# An antibody Fv at the BACK domain of Kelch-like protein 11

The starting design was an antibody Fv of 231 residues that took up no well-defined position on its target, the BACK domain of human Kelch-like protein 11. Every structure and binding outcome described here was computed, and none was measured.

Target sequence: CVAIHSLAHMYTLSQLALKAADMIRRNFHKVIQDEEFYTLPFHLIRDWLSDLEITVDSEEVLFETVLKWVQRNAEERERYFEELFKLLRLSQMKPTYLTRHVK

Starting design: VH: QVQLVQSGAEVKKPGSSVKVSCKASGYSFSDLRIHWVRQAPGQGLEWMGIILRRIDETYYNQRFKGRVTITADESTSTAYMELSSLRSEDTAVYYCARSDEELGAFAYWGQGTLVTVSS VL: DIVMTQTPLSLSVTPGQPASISCRSSQSLLDSEGINLLHWYLQKPGQSPQLLIYKASNRASGVPDRFSGSGSGTDFTLKISRVEAEDVGVYYCMQTWDQERTFGQGTKLEIK

Modelled complex:
Amino acid sequence: CVAIHSLAHMYTLSQLALKAADMIRRNFHKVIQDEEFYTLPFHLIRDWLSDLEITVDSEEVLFETVLKWVQRNAEERERYFEELFKLLRLSQMKPTYLTRHVK
Amino acid sequence: QVQLVQSGAEVKKPGSSVKVSCKASGYSFSDLRIHWVRQAPGQGLEWMGIILRRIDETYYNQRFKGRVTITADESTSTAYMELSSLRSEDTAVYYCARSDEELGAFAYWGQGTLVTVSS
Amino acid sequence: DIVMTQTPLSLSVTPGQPASISCRSSQSLLDSEGINLLHWYLQKPGQSPQLLIYKASNRASGVPDRFSGSGSGTDFTLKISRVEAEDVGVYYCMQTWDQERTFGQGTKLEIK
Repeated sequence: CVAIHSLAHMYTLSQLALKAADMIRRNFHKVIQDEEFYTLPFHLIRDWLSDLEITVDSEEVLFETVLKWVQRNAEERERYFEELFKLLRLSQMKPTYLTRHVK
Repeated sequence: QVQLVQSGAEVKKPGSSVKVSCKASGYSFSDLRIHWVRQAPGQGLEWMGIILRRIDETYYNQRFKGRVTITADESTSTAYMELSSLRSEDTAVYYCARSDEELGAFAYWGQGTLVTVSS
Repeated sequence: DIVMTQTPLSLSVTPGQPASISCRSSQSLLDSEGINLLHWYLQKPGQSPQLLIYKASNRASGVPDRFSGSGSGTDFTLKISRVEAEDVGVYYCMQTWDQERTFGQGTKLEIK
């Protein structure tokens, strides 16, 4: 799906790119369980977390996803944490969860 | 000049623990980042873990399964690596190393600390 | 874990002759910026490792220009254009793509 999205920026493949992105949005809960997701570069992670149409159970799931991505290589990735954190909709998280996990 | 000075050699019994120190100088305390790497006699290098002071986190090589604890003392700019439940195969030279943020590599290494585990 | 495989494991070279060491990784070491997160170290007898090459092709400070690194993705090479007696030791590649840093097995370079 990721490689297909890149190729579909040709004008004749625009509909395929939209279809692949829509499939990822609807299946995001499965995508984030795949270890390959955590090998994606920062810009793709940022783009997906910025997508208002992705379907997840809660913002806590997205926060855990950011943590897992950063922890895959904390020394190299910790500088992106603040930017990714700002993309999350913190007002929708439970207060006790934020107190326990936010640094 | 960045410099890493480690504690001296130790001889330990199986089942005991060892704590090796690594005193860092020549850079900001808030940027303390120290990796630990070991090398058994005649063998290659094995990464053990890292402490990142800026975010106050530690990460470990899962091979050691909780036997390694890495800590730091900000007031003395000293990192520590403690290895518990020692076995004879833990006999090795233990190095601390500092990664360089720009280079991404271990640019500075301590002199090494030989830990010998024998009955 | 990312497996790093060096070849050869041992190399005997006549002074003044070139040497070449290969390092292969079990996955690509390119980061999101297209930078190879692969580094080379030399451990001289009785000494700590010292950095030679960082990010596949950049010489560390003080490293002679007879040392060069090349390669991308999964295949990397360290070359010494003219081996000198002071180059004796064990050479290691290391990846920093993953949180659990891993080293190659080492390549021992000796003088004939």

HC and LC mark residues of the binder's heavy and light chains, numbered sequentially along each chain rather than by an antibody scheme. Each variant was made from, and compared with, the best design so far, called the parent.

## CDR-H2 and CDR-L3

The first variant combined HC E57M in CDR-H2 with LC Q99T in CDR-L3. With the parent's position uncertain, neither original residue had contacts that could be assigned. The variant came out far ahead in the prediction and became the parent.

LC T99 hydrogen-bonded to the backbone of target Q71, N73 and A74, and its own backbone paired with that of target R72. HC M57 only grazed target L67, F81 and H101. Threonine holds a hydroxyl close to the main chain, which plausibly suited this turn between target helices, while removing a glutamate may have eased the approach to an acidic surface. The two contributions could not be separated.

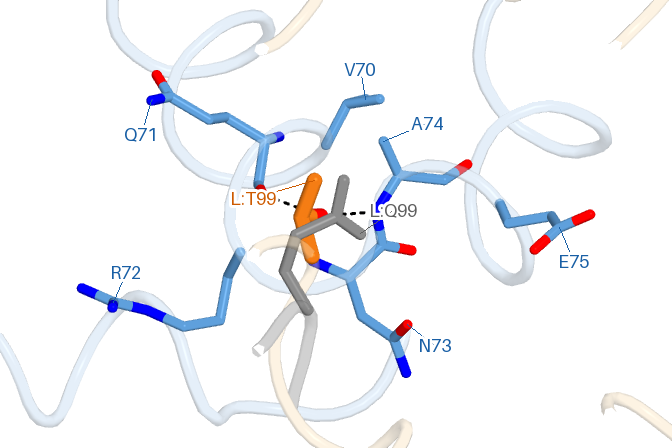
LC Q99T beside target V70 through E75, with the old side chain in gray, the new one in orange and target residues in blue. Throughout, dashed lines are the polar contacts of just the one model drawn; some don't hold up in repeat predictions, and the text doesn't count them.

Next, HC S99A in CDR-H3 was paired with LC W97Y. The serine had hydrogen-bonded to target E75, and the tryptophan had rested against target T39 and R72. The pair was predicted to be tolerated, with no real change, and the parent was kept. HC A99 made only faint contact with target E75, as did LC Y97 with target T39, R72 and N73. However, target R72 gained a salt bridge from LC D98 and a hydrogen bond to its backbone from LC T99, which may have offset the losses.

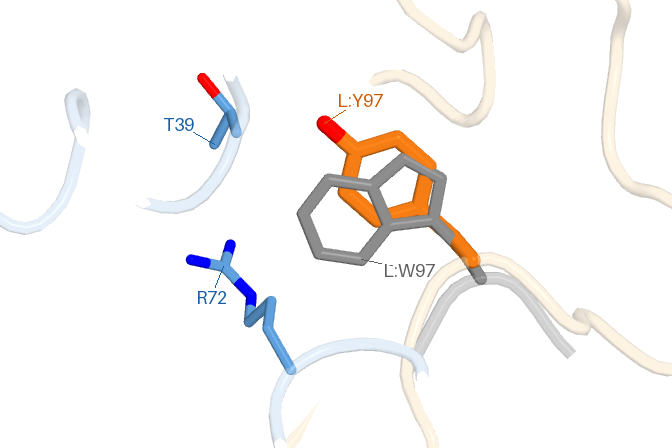
LC W97Y with target T39 and R72.

HC L52W and HC R54N altered CDR-H2, where the leucine had lain against target A74, E75 and E78, and the arginine against target E78. A large predicted loss followed, and the variant was dropped. The Fv could no longer be placed reliably, so there were no new contacts to interpret. An indole may have been too bulky for the leucine's place against the helix, although the loss of the arginine could also have mattered.

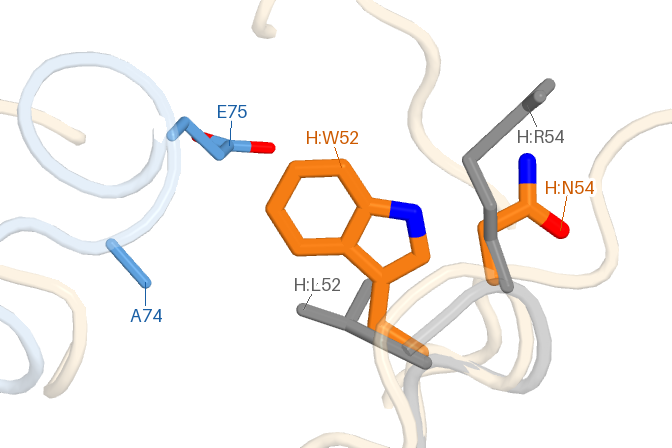
HC L52W and HC R54N near target A74 and E75, with the parent laid onto the variant's pose.

LC W97Y then returned alongside LC D98I. In the parent, the tryptophan packed against target T39 and R72, while the aspartate just reached target R72. This variant came out slightly ahead in the prediction, and both mutations were carried forward.

LC I98 brushed target R72 and N73. Target N73 now formed hydrogen bonds with LC R101 and with the backbone of LC T96 and Y97, and LC T99 added one to the backbone of target R72. The small gain may therefore have come from a better seating of the whole loop more than from either new side chain.

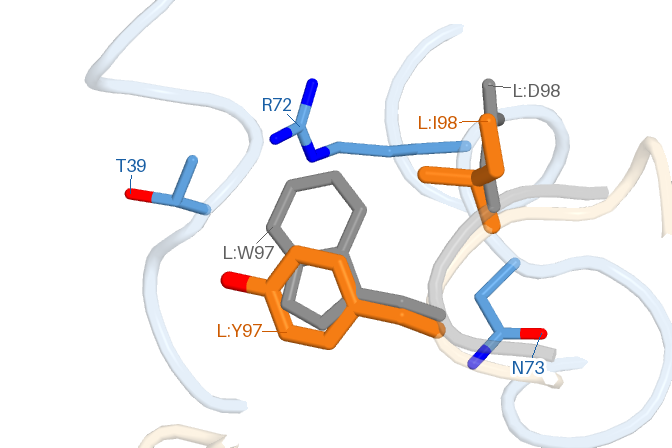
LC W97Y and LC D98I with target T39, R72 and N73.

## The heavy chain along the helix bearing target E75 and E78

HC L52G removed the side chain that had covered target A74, E75 and E78. It was predicted to be severely damaging and was not kept. The glycine scarcely reached target E78. The backbone of HC R53 and R54 formed hydrogen bonds to that glutamate, and HC R33 bonded to the backbone of target A74. But HC R33 lost its salt bridge to target E75, and HC R54 and I55 no longer packed against target E78. The leucine apparently supplied both a nonpolar surface and support for its neighbors, which the new hydrogen bonds did not replace.

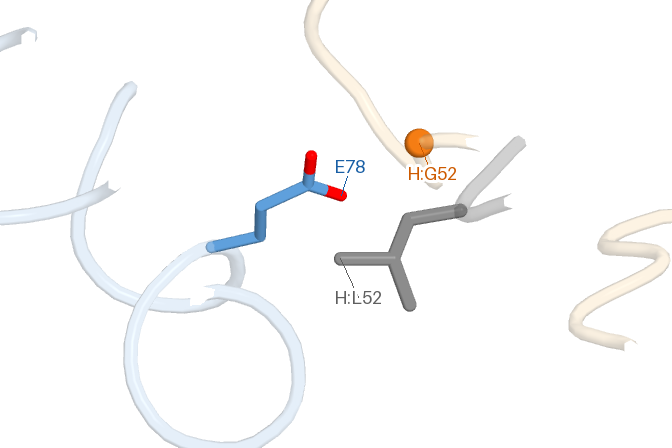
HC L52G and target E78, with the parent superposed on the variant's pose.

Another variant joined HC R33H in CDR-H1 to HC I55F in CDR-H2. The arginine had lain along target E75 and formed salt bridges with target E75 and E78, and the isoleucine had contacted target E78 and F81. The pair came out behind in the prediction, so the parent stood.

HC H33 offered only a hydrogen bond to target E78, while HC F55 kept the isoleucine's partners. HC R54 traded its packing against target E78 for a salt bridge with target E82, HC D56 paired with target K103, and HC M57 settled against target F81. Losing a positive charge beside the glutamates was a plausible cause, though neither mutation was tested alone.

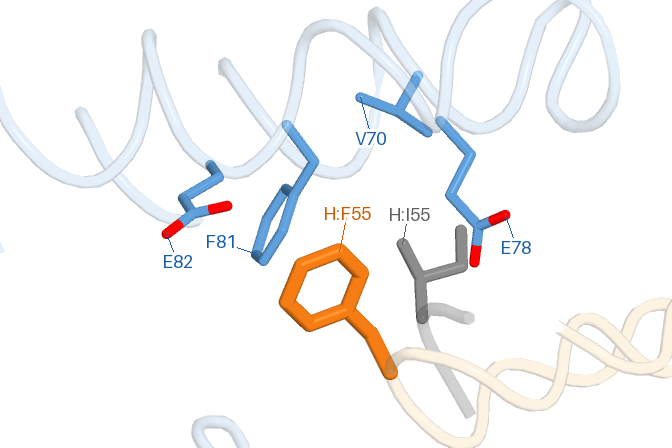
HC I55F among target V70, E78, F81 and E82.

## The light chain around the turn at target N73

LC T96H and LC R101Y changed both sides of CDR-L3. The threonine's backbone had hydrogen-bonded to target N73, and the arginine had bonded to the same residue while forming a salt bridge with target E75. The prediction put the variant about level with the parent, which was retained.

LC H96 kept the backbone bond and added a hydrogen bond to target E75. LC Y101 packed against that glutamate and bonded to target N73 and to the backbone of target A74 and E75. These gains seem to have balanced the loss of the salt bridge, of HC R54 packing against target E78, and of the side-chain bonds from LC T99 to the backbone of target R72 and N73.

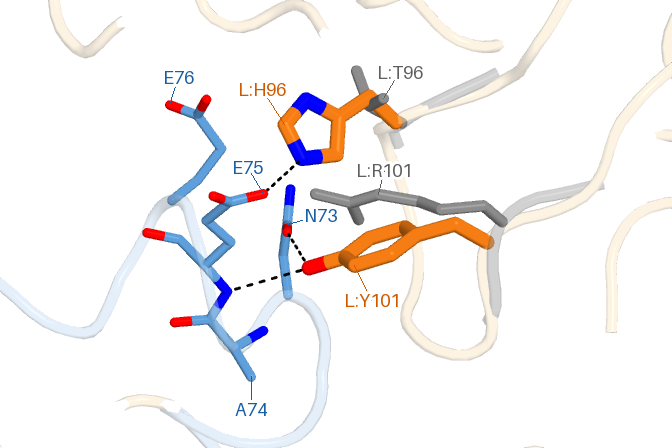
LC R101Y and LC T96H with target N73, A74, E75 and E76.

LC I98Q was tried with LC T99Y. The isoleucine had only skimmed target R72 and N73, and the threonine had hydrogen-bonded along the backbone from target Q71 to A74. The variant fell far behind in the prediction and was discarded. No dependable binding arrangement remained. Tyrosine carries its hydroxyl at the far end of a ring and probably could not reproduce threonine's close fit to the turn, but a contribution from the glutamine could not be excluded.

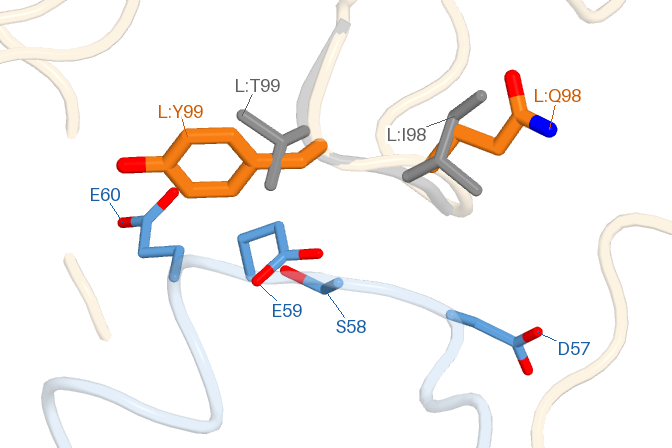
LC T99Y and LC I98Q with target D57, S58, E59 and E60, the parent being overlaid on the variant's pose.

In CDR-L1, LC L37K replaced a leucine that had made marginal contact with target N73. The result was a clear predicted gain, and this variant became the parent. LC K37 formed a salt bridge with target E76. Because the mutation stood alone, the gain belonged to it, most likely because a little-used nonpolar side chain gave way to a long, positive one within reach of a carboxylate.

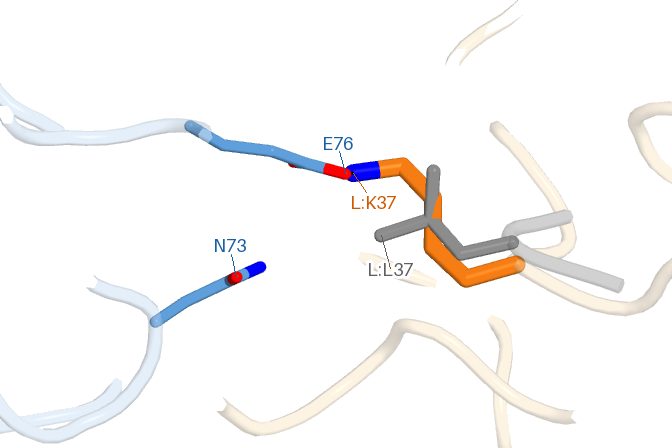
LC L37K with target N73 and E76.

## The CDR3 loops beside target E75

HC S99K and LC T99K placed a lysine in each CDR3 loop. The serine had hydrogen-bonded to target E75, and the threonine to the backbone of target Q71 through A74. Together the mutations were predicted to be highly damaging, and neither was kept. The Fv lost its defined position on the target. Nearby acidic residues were evidently not enough to favor the added charge, perhaps because long side chains did not fit where short hydroxyl-bearing ones had sat.

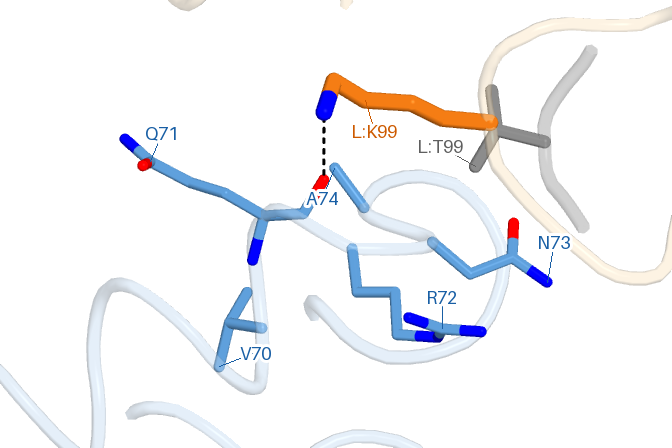
LC T99K beside target V70 through A74.

HC S99N was then combined with LC T96K, replacing the serine bonded to target E75 and the threonine whose backbone bonded to target N73. This brought a predicted loss, leaving the parent in place.

HC N99 still hydrogen-bonded to target E75 and also packed against it, while LC K96 lay against target E76 in a salt bridge. However, the backbone bonds from LC positions 96 and 97 to target N73 disappeared. HC I55 and the backbone of HC R54 engaged target K103, with the arginine's positive charge close to the lysine's. A shift in seating may have cost more than the new salt bridge returned.

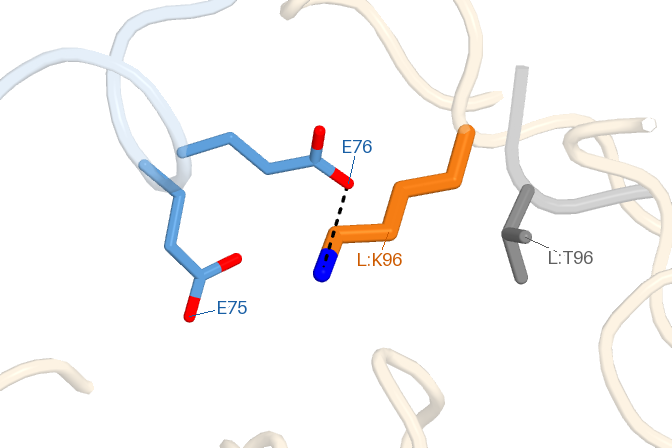
LC T96K with target E75 and E76.

## Side chains flanking target Q71 to A74

HC Y59S shortened a CDR-H2 residue whose ring had rested on target Q71 and A74. The variant came out behind in the prediction and was set aside. The serine found no consistent partner on the target. HC M57 now packed against target Q71, but HC L52 and R54 lost their packing against target E78. This suggested that the ring both covered the end of a target helix and steadied its own loop.

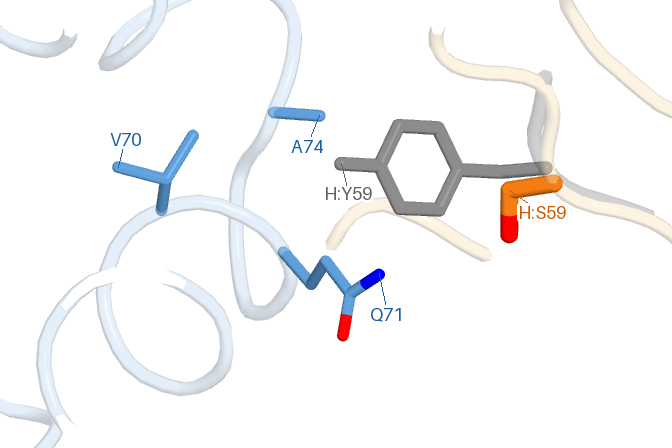
HC Y59S with target V70, Q71 and A74.

HC L52Y put an aromatic ring in place of the leucine that contacted target A74, E75 and E78. The predicted loss was large, and the leucine stayed. The variant had no trustworthy placement from which to read contacts. Taken with the glycine and tryptophan variants, it pointed to a site that needed filling but suited a medium-sized aliphatic side chain better than a ring.

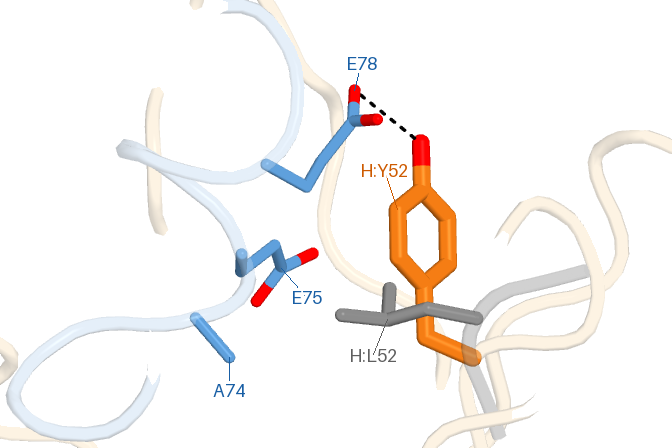
HC L52Y with target A74, E75 and E78.

LC Y97N replaced a tyrosine that had hydrogen-bonded to target N73 through its backbone. The mutation was predicted to be tolerated but brought no advantage, so the parent was unchanged. LC N97 made the same bond, which probably explained the indifference: a main-chain contact can survive a considerable change of side chain.

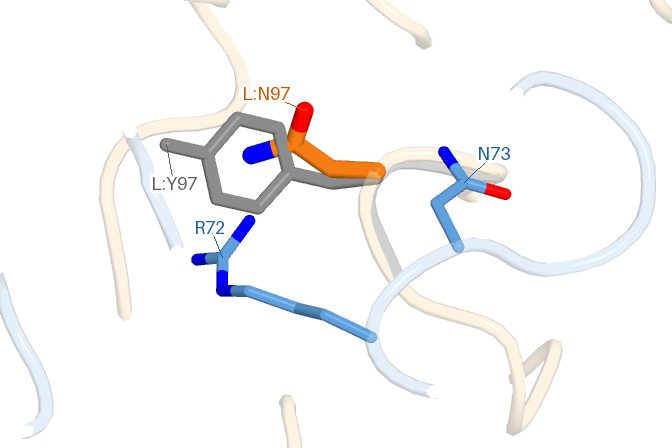
LC Y97N with target R72 and N73.

## The whole interface

The best design carried HC E57M together with LC L37K, W97Y, D98I and Q99T. It came out far ahead of the starting design in the prediction, although its modelled interface was only moderately certain.

Final design: VH: QVQLVQSGAEVKKPGSSVKVSCKASGYSFSDLRIHWVRQAPGQGLEWMGIILRRIDMTYYNQRFKGRVTITADESTSTAYMELSSLRSEDTAVYYCARSDEELGAFAYWGQGTLVTVSS VL: DIVMTQTPLSLSVTPGQPASISCRSSQSLLDSEGINKLHWYLQKPGQSPQLLIYKASNRASGVPDRFSGSGSGTDFTLKISRVEAEDVGVYYCMQTYITERTFGQGTKLEIK

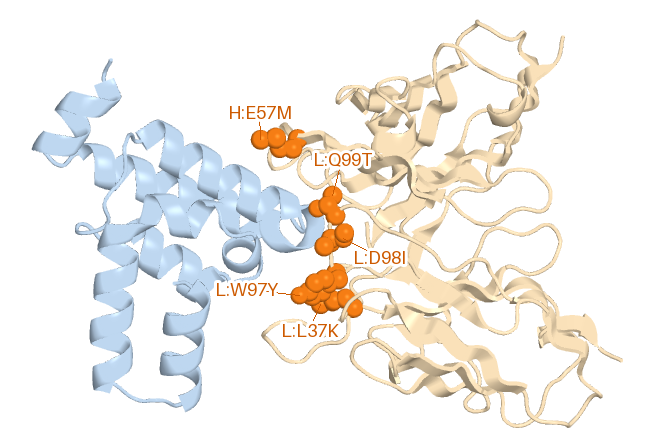
The final complex, with the target in pale blue, the binder in pale orange and side chains that differ from the start as orange spheres.

The predictions favored a binder that followed the turn from target Q71 to A74 closely. A short hydroxyl-bearing side chain, LC T99, bonded to the target backbone, while the main chain of LC positions 96 and 97 held target N73 and LC I98 packed against target R72. The side chain at LC position 97 had some freedom.

Around the target's glutamates, they favored well-placed positive charge: LC K37 at target E76, HC R33 at target E78 and LC R101 at target E75. Hydrogen-bonding rings at LC positions 96 and 101 could together stand in for the last of these, and HC H35 and the small HC S99 gave target E75 further polar partners. Packing came from the medium-sized aliphatic HC I50, L52 and I55 along the helix, and from the ring of HC Y59 over target Q71 and A74.

The predictions disfavored glycine or an aromatic ring at HC position 52, and loss of the ring at HC position 59. On the less direct evidence of paired mutations, they also argued against enlarging residue 99 of either chain, placing lysine at LC position 96 or removing the charge of HC R33. Added positive charge was predicted to help where it reached a glutamate without disturbing the close fit at the turn.